# Greasy Strands, Charged Edges: Reading a Nanobody Interface One Change at a Time

How do you grip a surface that is mostly greasy but has charges set in and around it? Oily side chains want oily partners and no stranded polar groups. A charge wants an opposite charge. A binder here has to satisfy both demands at once.

The target is a DUF6916 domain-containing protein from Bacteria, and the binder is a nanobody, a single antibody domain that makes most of its contacts through three loops, CDR1 to CDR3. The structures and the outcomes alike are computed: each verdict is a predicted shift in binding, not a measured one, and whether any of these designs really binds is unknown.

Target sequence: MLDTVKRKDFAKHLKETFHVQADLPEPLAFKLIEVNKLGSKKKKGEKGRRPFSVIFRGPADRILPQRIYQVSHKKMGTFDLFLVPVGQDAHGIQYEALFT

Starting nanobody sequence: QVQLVESGGGLVQAGDSLRLSCAASGRTFSDYTYGWFRQALGKEREFVAVIDLIVDRIYYTDSVKGRFTISRDNAKNTVYLQMNSLKPEDTAVYYCARDRGRFTANPVSEKEYDYWGQGTQVTVSS

In silico complex, binder last:
């Protein structure tokens, strides 16, 4: 489950493809392009996961609505992520997933 | 254990505004994610607005974007939902909820919330 995943688990798969089920015959290919630390540094002795976000780039020809999507990766397996479109450029649409 | 108390619901006409309040008791108000969820008669409860107080991320369900605003007052340990341009489709019981305090990856899923208020009825007549 995502409650045990850490920022470093995603960071080692930067630029790799994740597949997103979007109610289409084939899953969409999303590329992991950013893994960002969020929030303040944890205080000494403070437990829990420091918040982080990941940014995916999806195809330029469609914008997926914000929703929980089933996402898969060859090493990380299959999991559900709330993905929010947050930007676009010539290479595609950027989507954020937040882990707190 | 934390208690969440909603207020501000009522009967209004389409186009009116209401502000809901969620007063949170307990410690460390700013360490959590809070959300407003709503349940219309005969429907499943759905997410309306979520605010993560640690990283200041805000999410809205698509049907309320531009009309509803979630906010907070740390001095009063209170989360608000300002609801403008209300429509009959907004009629529902509105619930305030708080997460368990960490390890939240899907903040719009009600399964991530352990603490719930009693709910406040909002009714929007045409």
């Amino acid at each position: 489950m995502l409650d045990t995943v850490k920022r470093k688990d995603f960071a080692k798969h930067l630029k790799e493809t994740f597949h997103v089920q979007a109610d289409l015959p084939e899953p969409l290919a999303f590329k992991l392009i950013e893994v960002n630390k969020l929030g303040s540094k944890k205080k000494k002795g403070e437990k829990g996961r420091r918040p982080f976000s990941v940014i995916f780039r999806g195809p330029a020809d469609r914008i997926l609505p914000q929703r929980i999507y089933q996402v898969s990766h060859k090493k990380m397996g299959t999991f559900d992520l709330f993905l929010v479109p947050v930007g676009q450029d010539a290479h595609g649409i950027q989507y954020e997933a937040l882990f707190t | 254990q934390v208690q969440l108390v909603e207020s501000g619901g009522g009967l209004v006409q389409a186009g009116d505004s209401l502000r809901l309040s969620c007063a949170a008791s307990g410690r460390t108000f700013s360490d959590y994610t809070y959300g407003w969820f709503r349940q219309a008669l005969g429907k499943e409860r759905e997410f309306v607005a979520v605010i993560d107080l640690i990283v200041d991320r805000i999410y809205y369900t698509d049907s309320v974007k531009g009309r509803f605003t979630i906010s907070r007052d740390n001095a009063k340990n209170t989360v608000y939902l300002q609801m403008n341009s209300l429509k009959p489709e907004d009629t529902a019981v509105y619930y305030c909820a708080r997460d368990r305090g960490r390890f939240t990856a899907n903040p719009v899923s009600e399964k991530e919330y352990d603490y719930w208020g009693q709910g406040t009825q909002v009714t929007v007549s045409s």

Residues are numbered sequentially along each chain, so these are not standard antibody numbers.

On the target, strand residues I68, F82, V84 and L98 form much of the greasy surface. E96 brings a negative charge, D3 and R49 lie in loops, and T100 ends the chain. In the starting model, the binder's CDR2 reaches E96 through R57 and the greasy strands through V55 and Y59. Its CDR3 runs from T100 across to I68 and F82. Each change below is made on the best design so far, called the parent.

## T104I and V108I

Both changes are in CDR3. The binder's T104 pairs backbone to backbone with the target's T100 and makes a second backbone hydrogen bond to it. V108 sits against I68 and F82. Both become isoleucine.

Is this design predicted to improve on the parent? Yes, it is predicted to be better, and it becomes the new parent. I104 keeps the backbone pairing, though not the second bond, and I108 touches the same two residues as before. A larger greasy side chain probably suits I68 and F82, but the two changes came together, so neither can claim the credit.

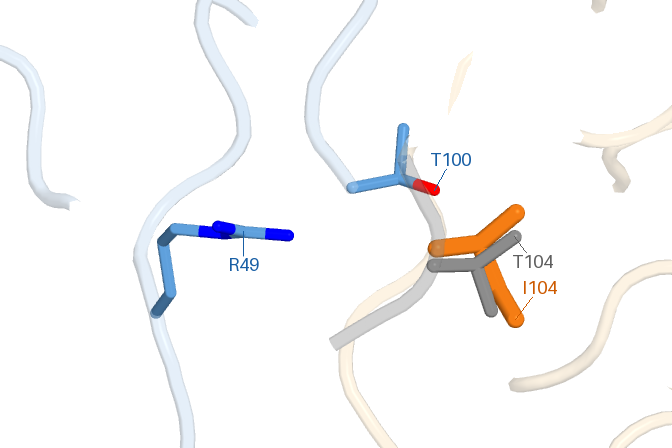
T104I in close-up, with the old side chain in gray, the new one in orange and the target's R49 and T100 in blue. Each close-up shows one of several predicted models, with close polar atoms joined by dashes; the text follows the consensus of the predictions, so the two can differ.

## F103I and I108T

Still in CDR3, the parent's F103 lies against D3, G48, R49 and T100, while I108 covers I68 and F82. Now F103 becomes isoleucine and I108 becomes threonine.

Does this pair of changes hurt the predicted binding? Yes, badly, so the parent stays. The model finds no placement for this design that can be trusted, which leaves no new contacts to read. Threonine's polar group may be a poor match for the greasy I68 and F82, but F103I could share the blame.

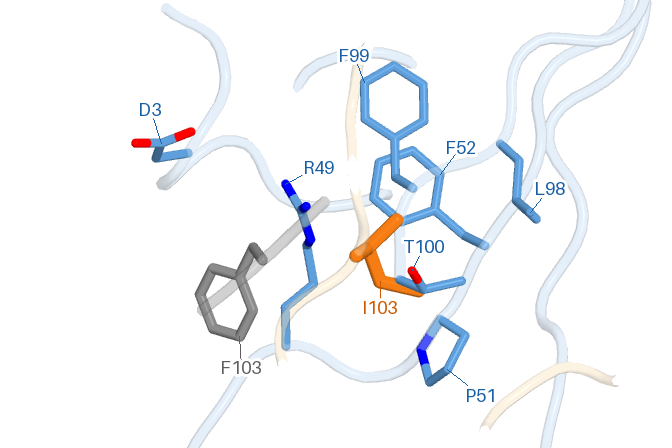
F103I laid onto the earlier design's pose, near the target's D3, R49, L98, F99 and T100.

## T33I

T33 is in CDR1, at the rim of the interface, where it only grazes the target's T100. The change swaps a small polar side chain for a greasy one.

Does T33I reduce predicted binding to the target? No, it is predicted to increase it, and this design becomes the parent. Yet I33 still only grazes T100. Elsewhere, the binder's R100 gains a salt bridge with D3, while D52 no longer rests against T100. The new salt bridge may help, but the contacts at position 33 itself do not explain the gain.

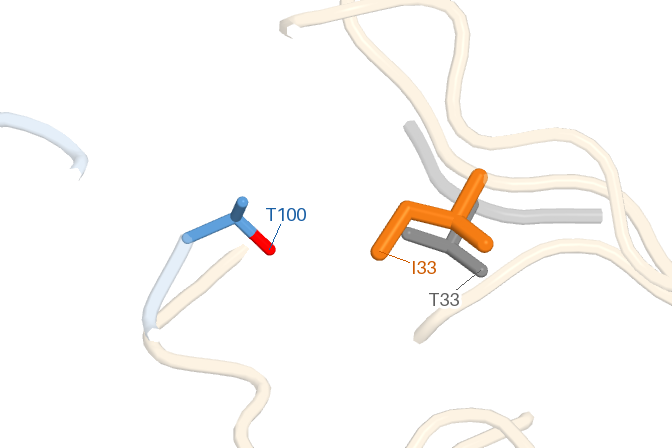
T33I in close-up, beside the target's T100.

## D52L and I108R

D52, in CDR2, hydrogen-bonds to T100. I108, in CDR3, covers I68 and F82. This design removes a charge at the first position (D52L) and adds one at the second (I108R).

Would it bind the target less well than the parent? Yes, far less well by prediction, and the parent is kept. Again the model settles on no reliable arrangement. Arginine's charge is likely to be unwelcome against I68 and F82, though losing D52's hydrogen bond could matter too, and this pairing cannot separate them.

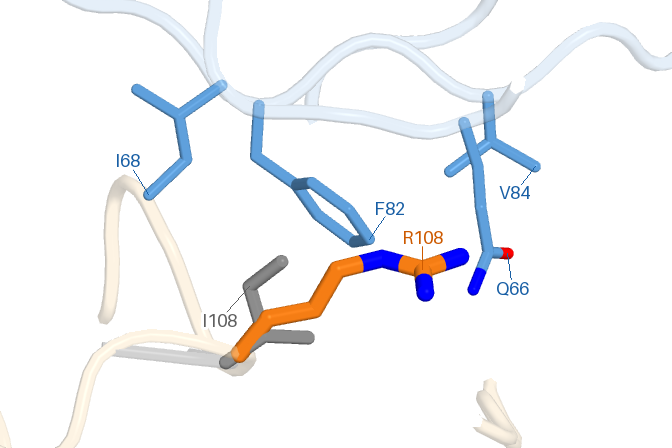
I108R laid onto the earlier design's pose, with the target's Q66, I68, F82 and V84.

## I108Y

Here position 108 changes alone. The parent's isoleucine touches I68 and F82, and tyrosine offers a bigger, aromatic side chain with a polar tip.

Is the I108Y design predicted to be an improvement? No, it is a large step backward, and the parent carries on. No dependable pose emerges. The likely trouble is size, polarity or both: tyrosine is bulkier than isoleucine and brings a hydroxyl group to a greasy spot.

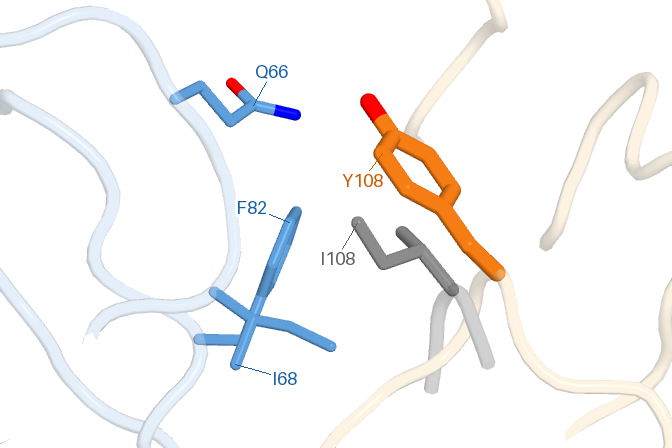
I108Y in close-up, with the target's Q66, I68 and F82.

## R57N

R57, in CDR2, does two jobs in the parent. Its charge forms a salt bridge with E96, and its side chain lies along L98. Asparagine is shorter and polar but uncharged.

Does R57N hurt the predicted binding? Yes, severely, so the change is not kept. The modelled complex loses its well-defined pose. The simplest inference is that E96 is left without its positive partner, which asparagine cannot replace.

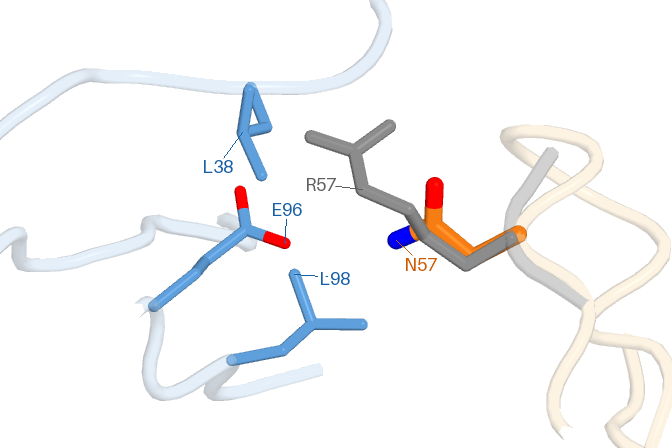
R57N laid onto the earlier design's pose, near the target's L38, E96 and L98.

## I104Y

I104, in CDR3, pairs backbone to backbone with T100 and adds another backbone hydrogen bond to it. Tyrosine is larger and carries a hydroxyl.

Does I104Y reduce predicted binding? Yes, by a wide margin, and the parent remains in place. Y104 keeps the backbone pairing but loses the extra bond. Nearby, F103 moves against T100, and the binder's R100 lets go of D3. Tyrosine's bulk may be disturbing this stretch of the loop.

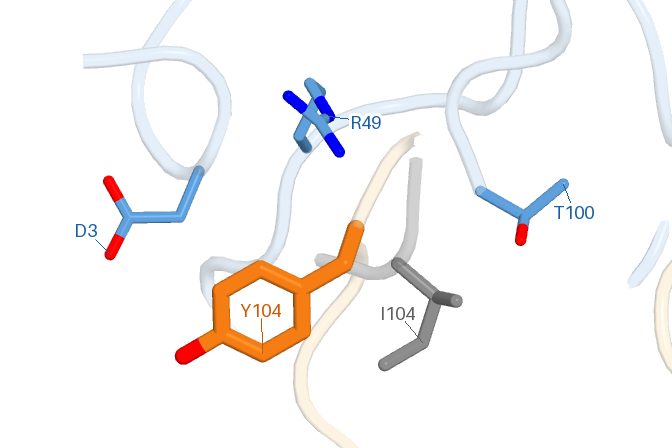
I104Y in close-up, with the target's D3, R49 and T100.

## R57Y

Back to R57, with its salt bridge to E96 and its contact with L98. Tyrosine could, in principle, still offer L98 a broad surface.

Would the R57Y design bind less well than the parent? Yes, much less well by prediction, and the parent is unchanged. No trustworthy pose results. As with asparagine, the missing piece is probably the positive charge, since tyrosine has none to offer E96.

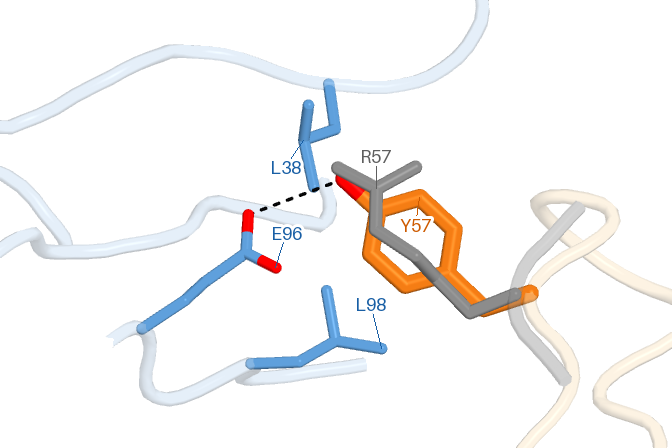
R57Y in close-up, with the target's L38, E96 and L98.

## G101A

G101 is in CDR3 and does little more than brush the target's K47. Alanine adds a single methyl group.

Is this design predicted to improve on the parent? No, it falls far behind, and the parent stands. A101 has no lasting contact with the target, and the salt bridge between the binder's R100 and D3 disappears. These contacts hardly account for so large a drop. Perhaps the loop needs glycine's flexibility here, but that is only a guess.

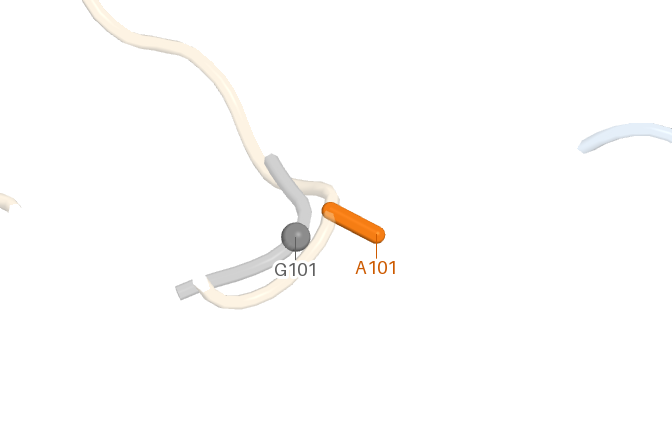
G101A in close-up, where no target residue is close enough to be drawn.

## Y59A

Y59, in CDR2, lays its aromatic ring against F82 and V84. Alanine trims that side chain to a stub.

Does Y59A hurt the predicted binding? Yes, heavily, and the parent is retained. The model can no longer place the binder with confidence. Alanine is probably too small to cover the greasy surface that tyrosine covers.

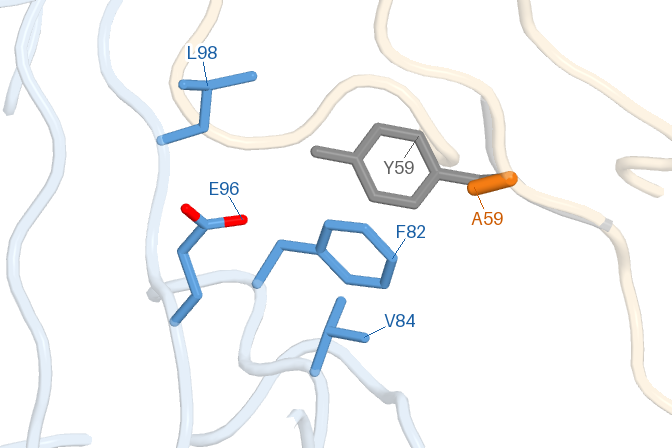
Y59A laid onto the earlier design's pose, near the target's F82, V84, E96 and L98.

## F103G

In the parent, F103 touches D3, G48 and R49 and pairs backbone to backbone with T100. Glycine removes the whole side chain.

Does F103G reduce predicted binding? No, it is predicted to increase it, and this design becomes the parent. G103 keeps the backbone pairing with T100. The ring's contacts vanish, and so does the salt bridge between R100 and D3, so that bridge does not seem essential. A greasy ring beside the charged D3 and R49 may have been earning little.

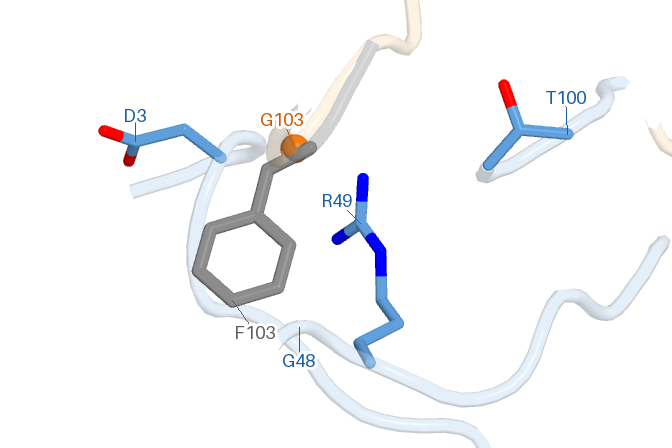
F103G in close-up, with the target's D3, G48, R49 and T100.

## V55T and G103K

V55, in CDR2, nestles among L38, P51, L98 and T100. G103 contributes its backbone pairing with T100. The changes give position 55 a polar group and position 103 a long, positively charged side chain.

Would this design bind less well than the parent? Yes, far less well by prediction, so the parent holds its place. T55 keeps P51 and L98 but loses L38 and T100. K103 keeps the backbone pairing and reaches D3 and R49, and I104 gains a backbone hydrogen bond to T100. Lysine's charge beside the like-charged R49 may be unfavorable, but V55T could be just as responsible.

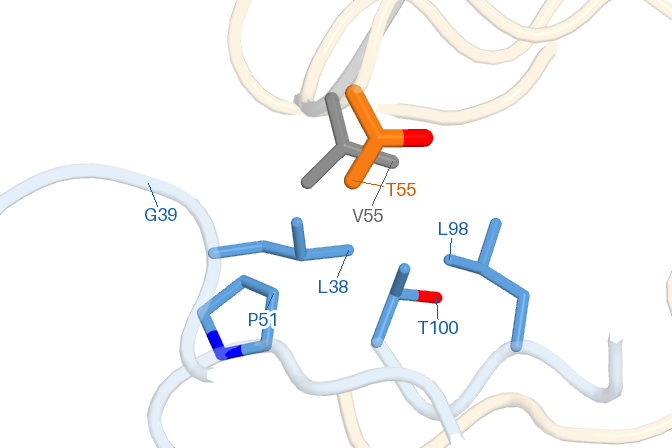
V55T in close-up, with the target's L38, G39, P51, L98 and T100.

## Y59W and A105G

Y59 rests on F82 and V84, and A105, in CDR3, touches L2 and F99. Tryptophan keeps an aromatic ring at 59, while glycine removes the small side chain at 105.

Is this design predicted to be an improvement? No, it is a step backward, and the parent stays. W59 still meets F82 but trades V84 for L98. G105 makes only fleeting contacts, and D52 now touches T100. Losing alanine's methyl may weaken the hold on L2 and F99, though the tryptophan may also fit less well.

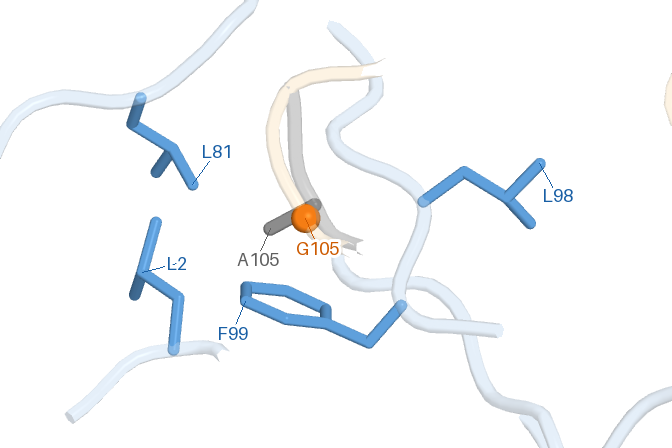
A105G in close-up, with the target's L2, L81, L98 and F99.

## Y59G

Position 59 changes alone again. The parent's tyrosine covers F82 and V84, and glycine has no side chain to cover anything.

Does Y59G hurt the predicted binding? Yes, drastically, and the parent survives. No convincing pose is found. The inference matches the one for alanine: F82 and V84 probably lose the greasy cover they need.

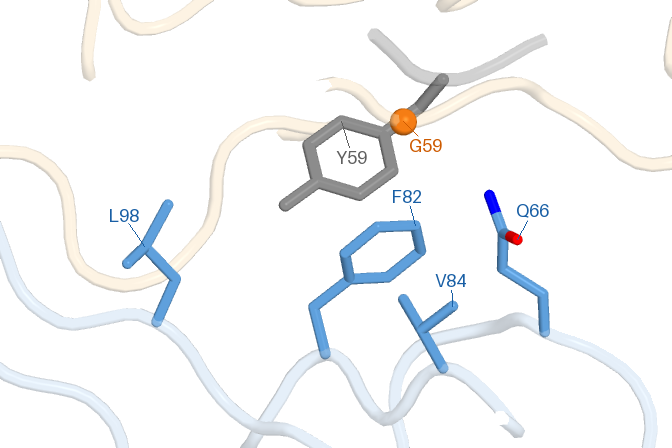
Y59G in close-up, with the target's Q66, F82, V84 and L98.

## G103Y and I104T

These CDR3 neighbors both pair backbone to backbone with T100, and I104 adds a backbone hydrogen bond to R49. Tyrosine now fills position 103, and threonine returns to 104.

Does this pair reduce predicted binding? Yes, very much, so the parent is untouched. Y103 looks busy: its side chain hydrogen-bonds to the backbone of L2 and lies against L2, D3, R49 and F99. T104 keeps its pairing with T100 but loses the bond to R49. The added contacts do not explain the poor result, and the two changes cannot be told apart.

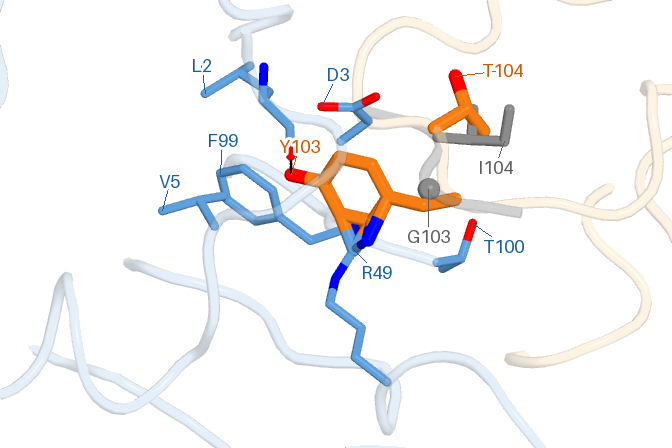
G103Y and I104T in close-up, with the target's L2, D3, R49, F99 and T100.

## I108G

I108 once more covers I68 and F82. Glycine strips the position bare.

Would the I108G design bind less well than the parent? Yes, far less well by prediction, and the parent is kept. G108 holds no steady contact with the target, and Y59's new contact with L98 does not make up for it. The likely loss is the greasy cover over I68 and F82.

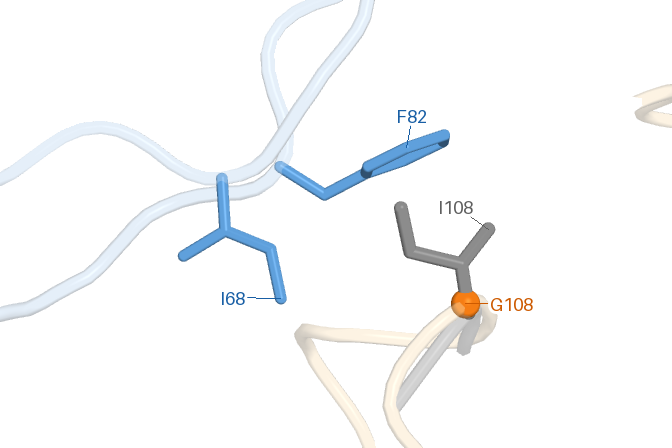
I108G in close-up, with the target's I68 and F82.

## The design that remains

The overall best carries four changes from the start: T33I, F103G, T104I and V108I. It is predicted to bind far better than the starting design, and its modelled interface is confident.

Final nanobody sequence: QVQLVESGGGLVQAGDSLRLSCAASGRTFSDYIYGWFRQALGKEREFVAVIDLIVDRIYYTDSVKGRFTISRDNAKNTVYLQMNSLKPEDTAVYYCARDRGRGIANPISEKEYDYWGQGTQVTVSS

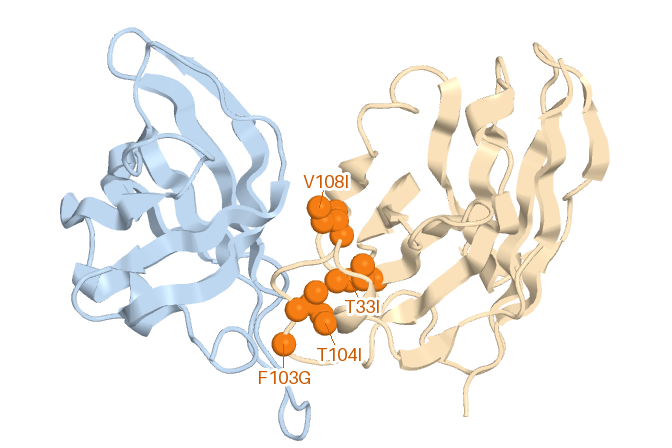
The whole final complex, with the target in pale blue, the binder in pale orange and the side chains that differ from the start as orange spheres.

## What this target wants from a binder

The predictions favor a positive charge facing E96. R57 supplies it, and neither a polar nor an aromatic replacement is predicted to do the job.

They favor a sizeable aromatic over F82 and V84. Y59 fills that role, and cutting it to alanine or glycine is predicted to be very costly. Tryptophan was tried only alongside A105G, so its own merit is open.

Against I68 and F82, they favor a medium-sized, purely greasy side chain at 108. Isoleucine does well there; tyrosine and glycine each fail alone, and threonine and arginine fail in company.

Near T100, backbone pairing from 103 and 104 runs through the best design. Glycine is favored over phenylalanine at 103, while lysine and tyrosine fared poorly there, though only beside other changes. At 104, isoleucine looks suitable and tyrosine does not. Isoleucine at 33 and glycine at 101 are also favored, for reasons the contacts leave unclear.

Some advice stays tentative. Keeping V55, A105 and D52 is sensible, but each was changed only with a partner. N106, whose side chain hydrogen-bonds to the backbone of D80 and F82, was never tested.

What to avoid, then, is leaving E96 unpaired, baring the greasy strands, or putting polar or charged groups against them. And do not count contacts as proof: G103Y came with more of them in a design predicted to be far worse, while F103G gave several up and was predicted to be better.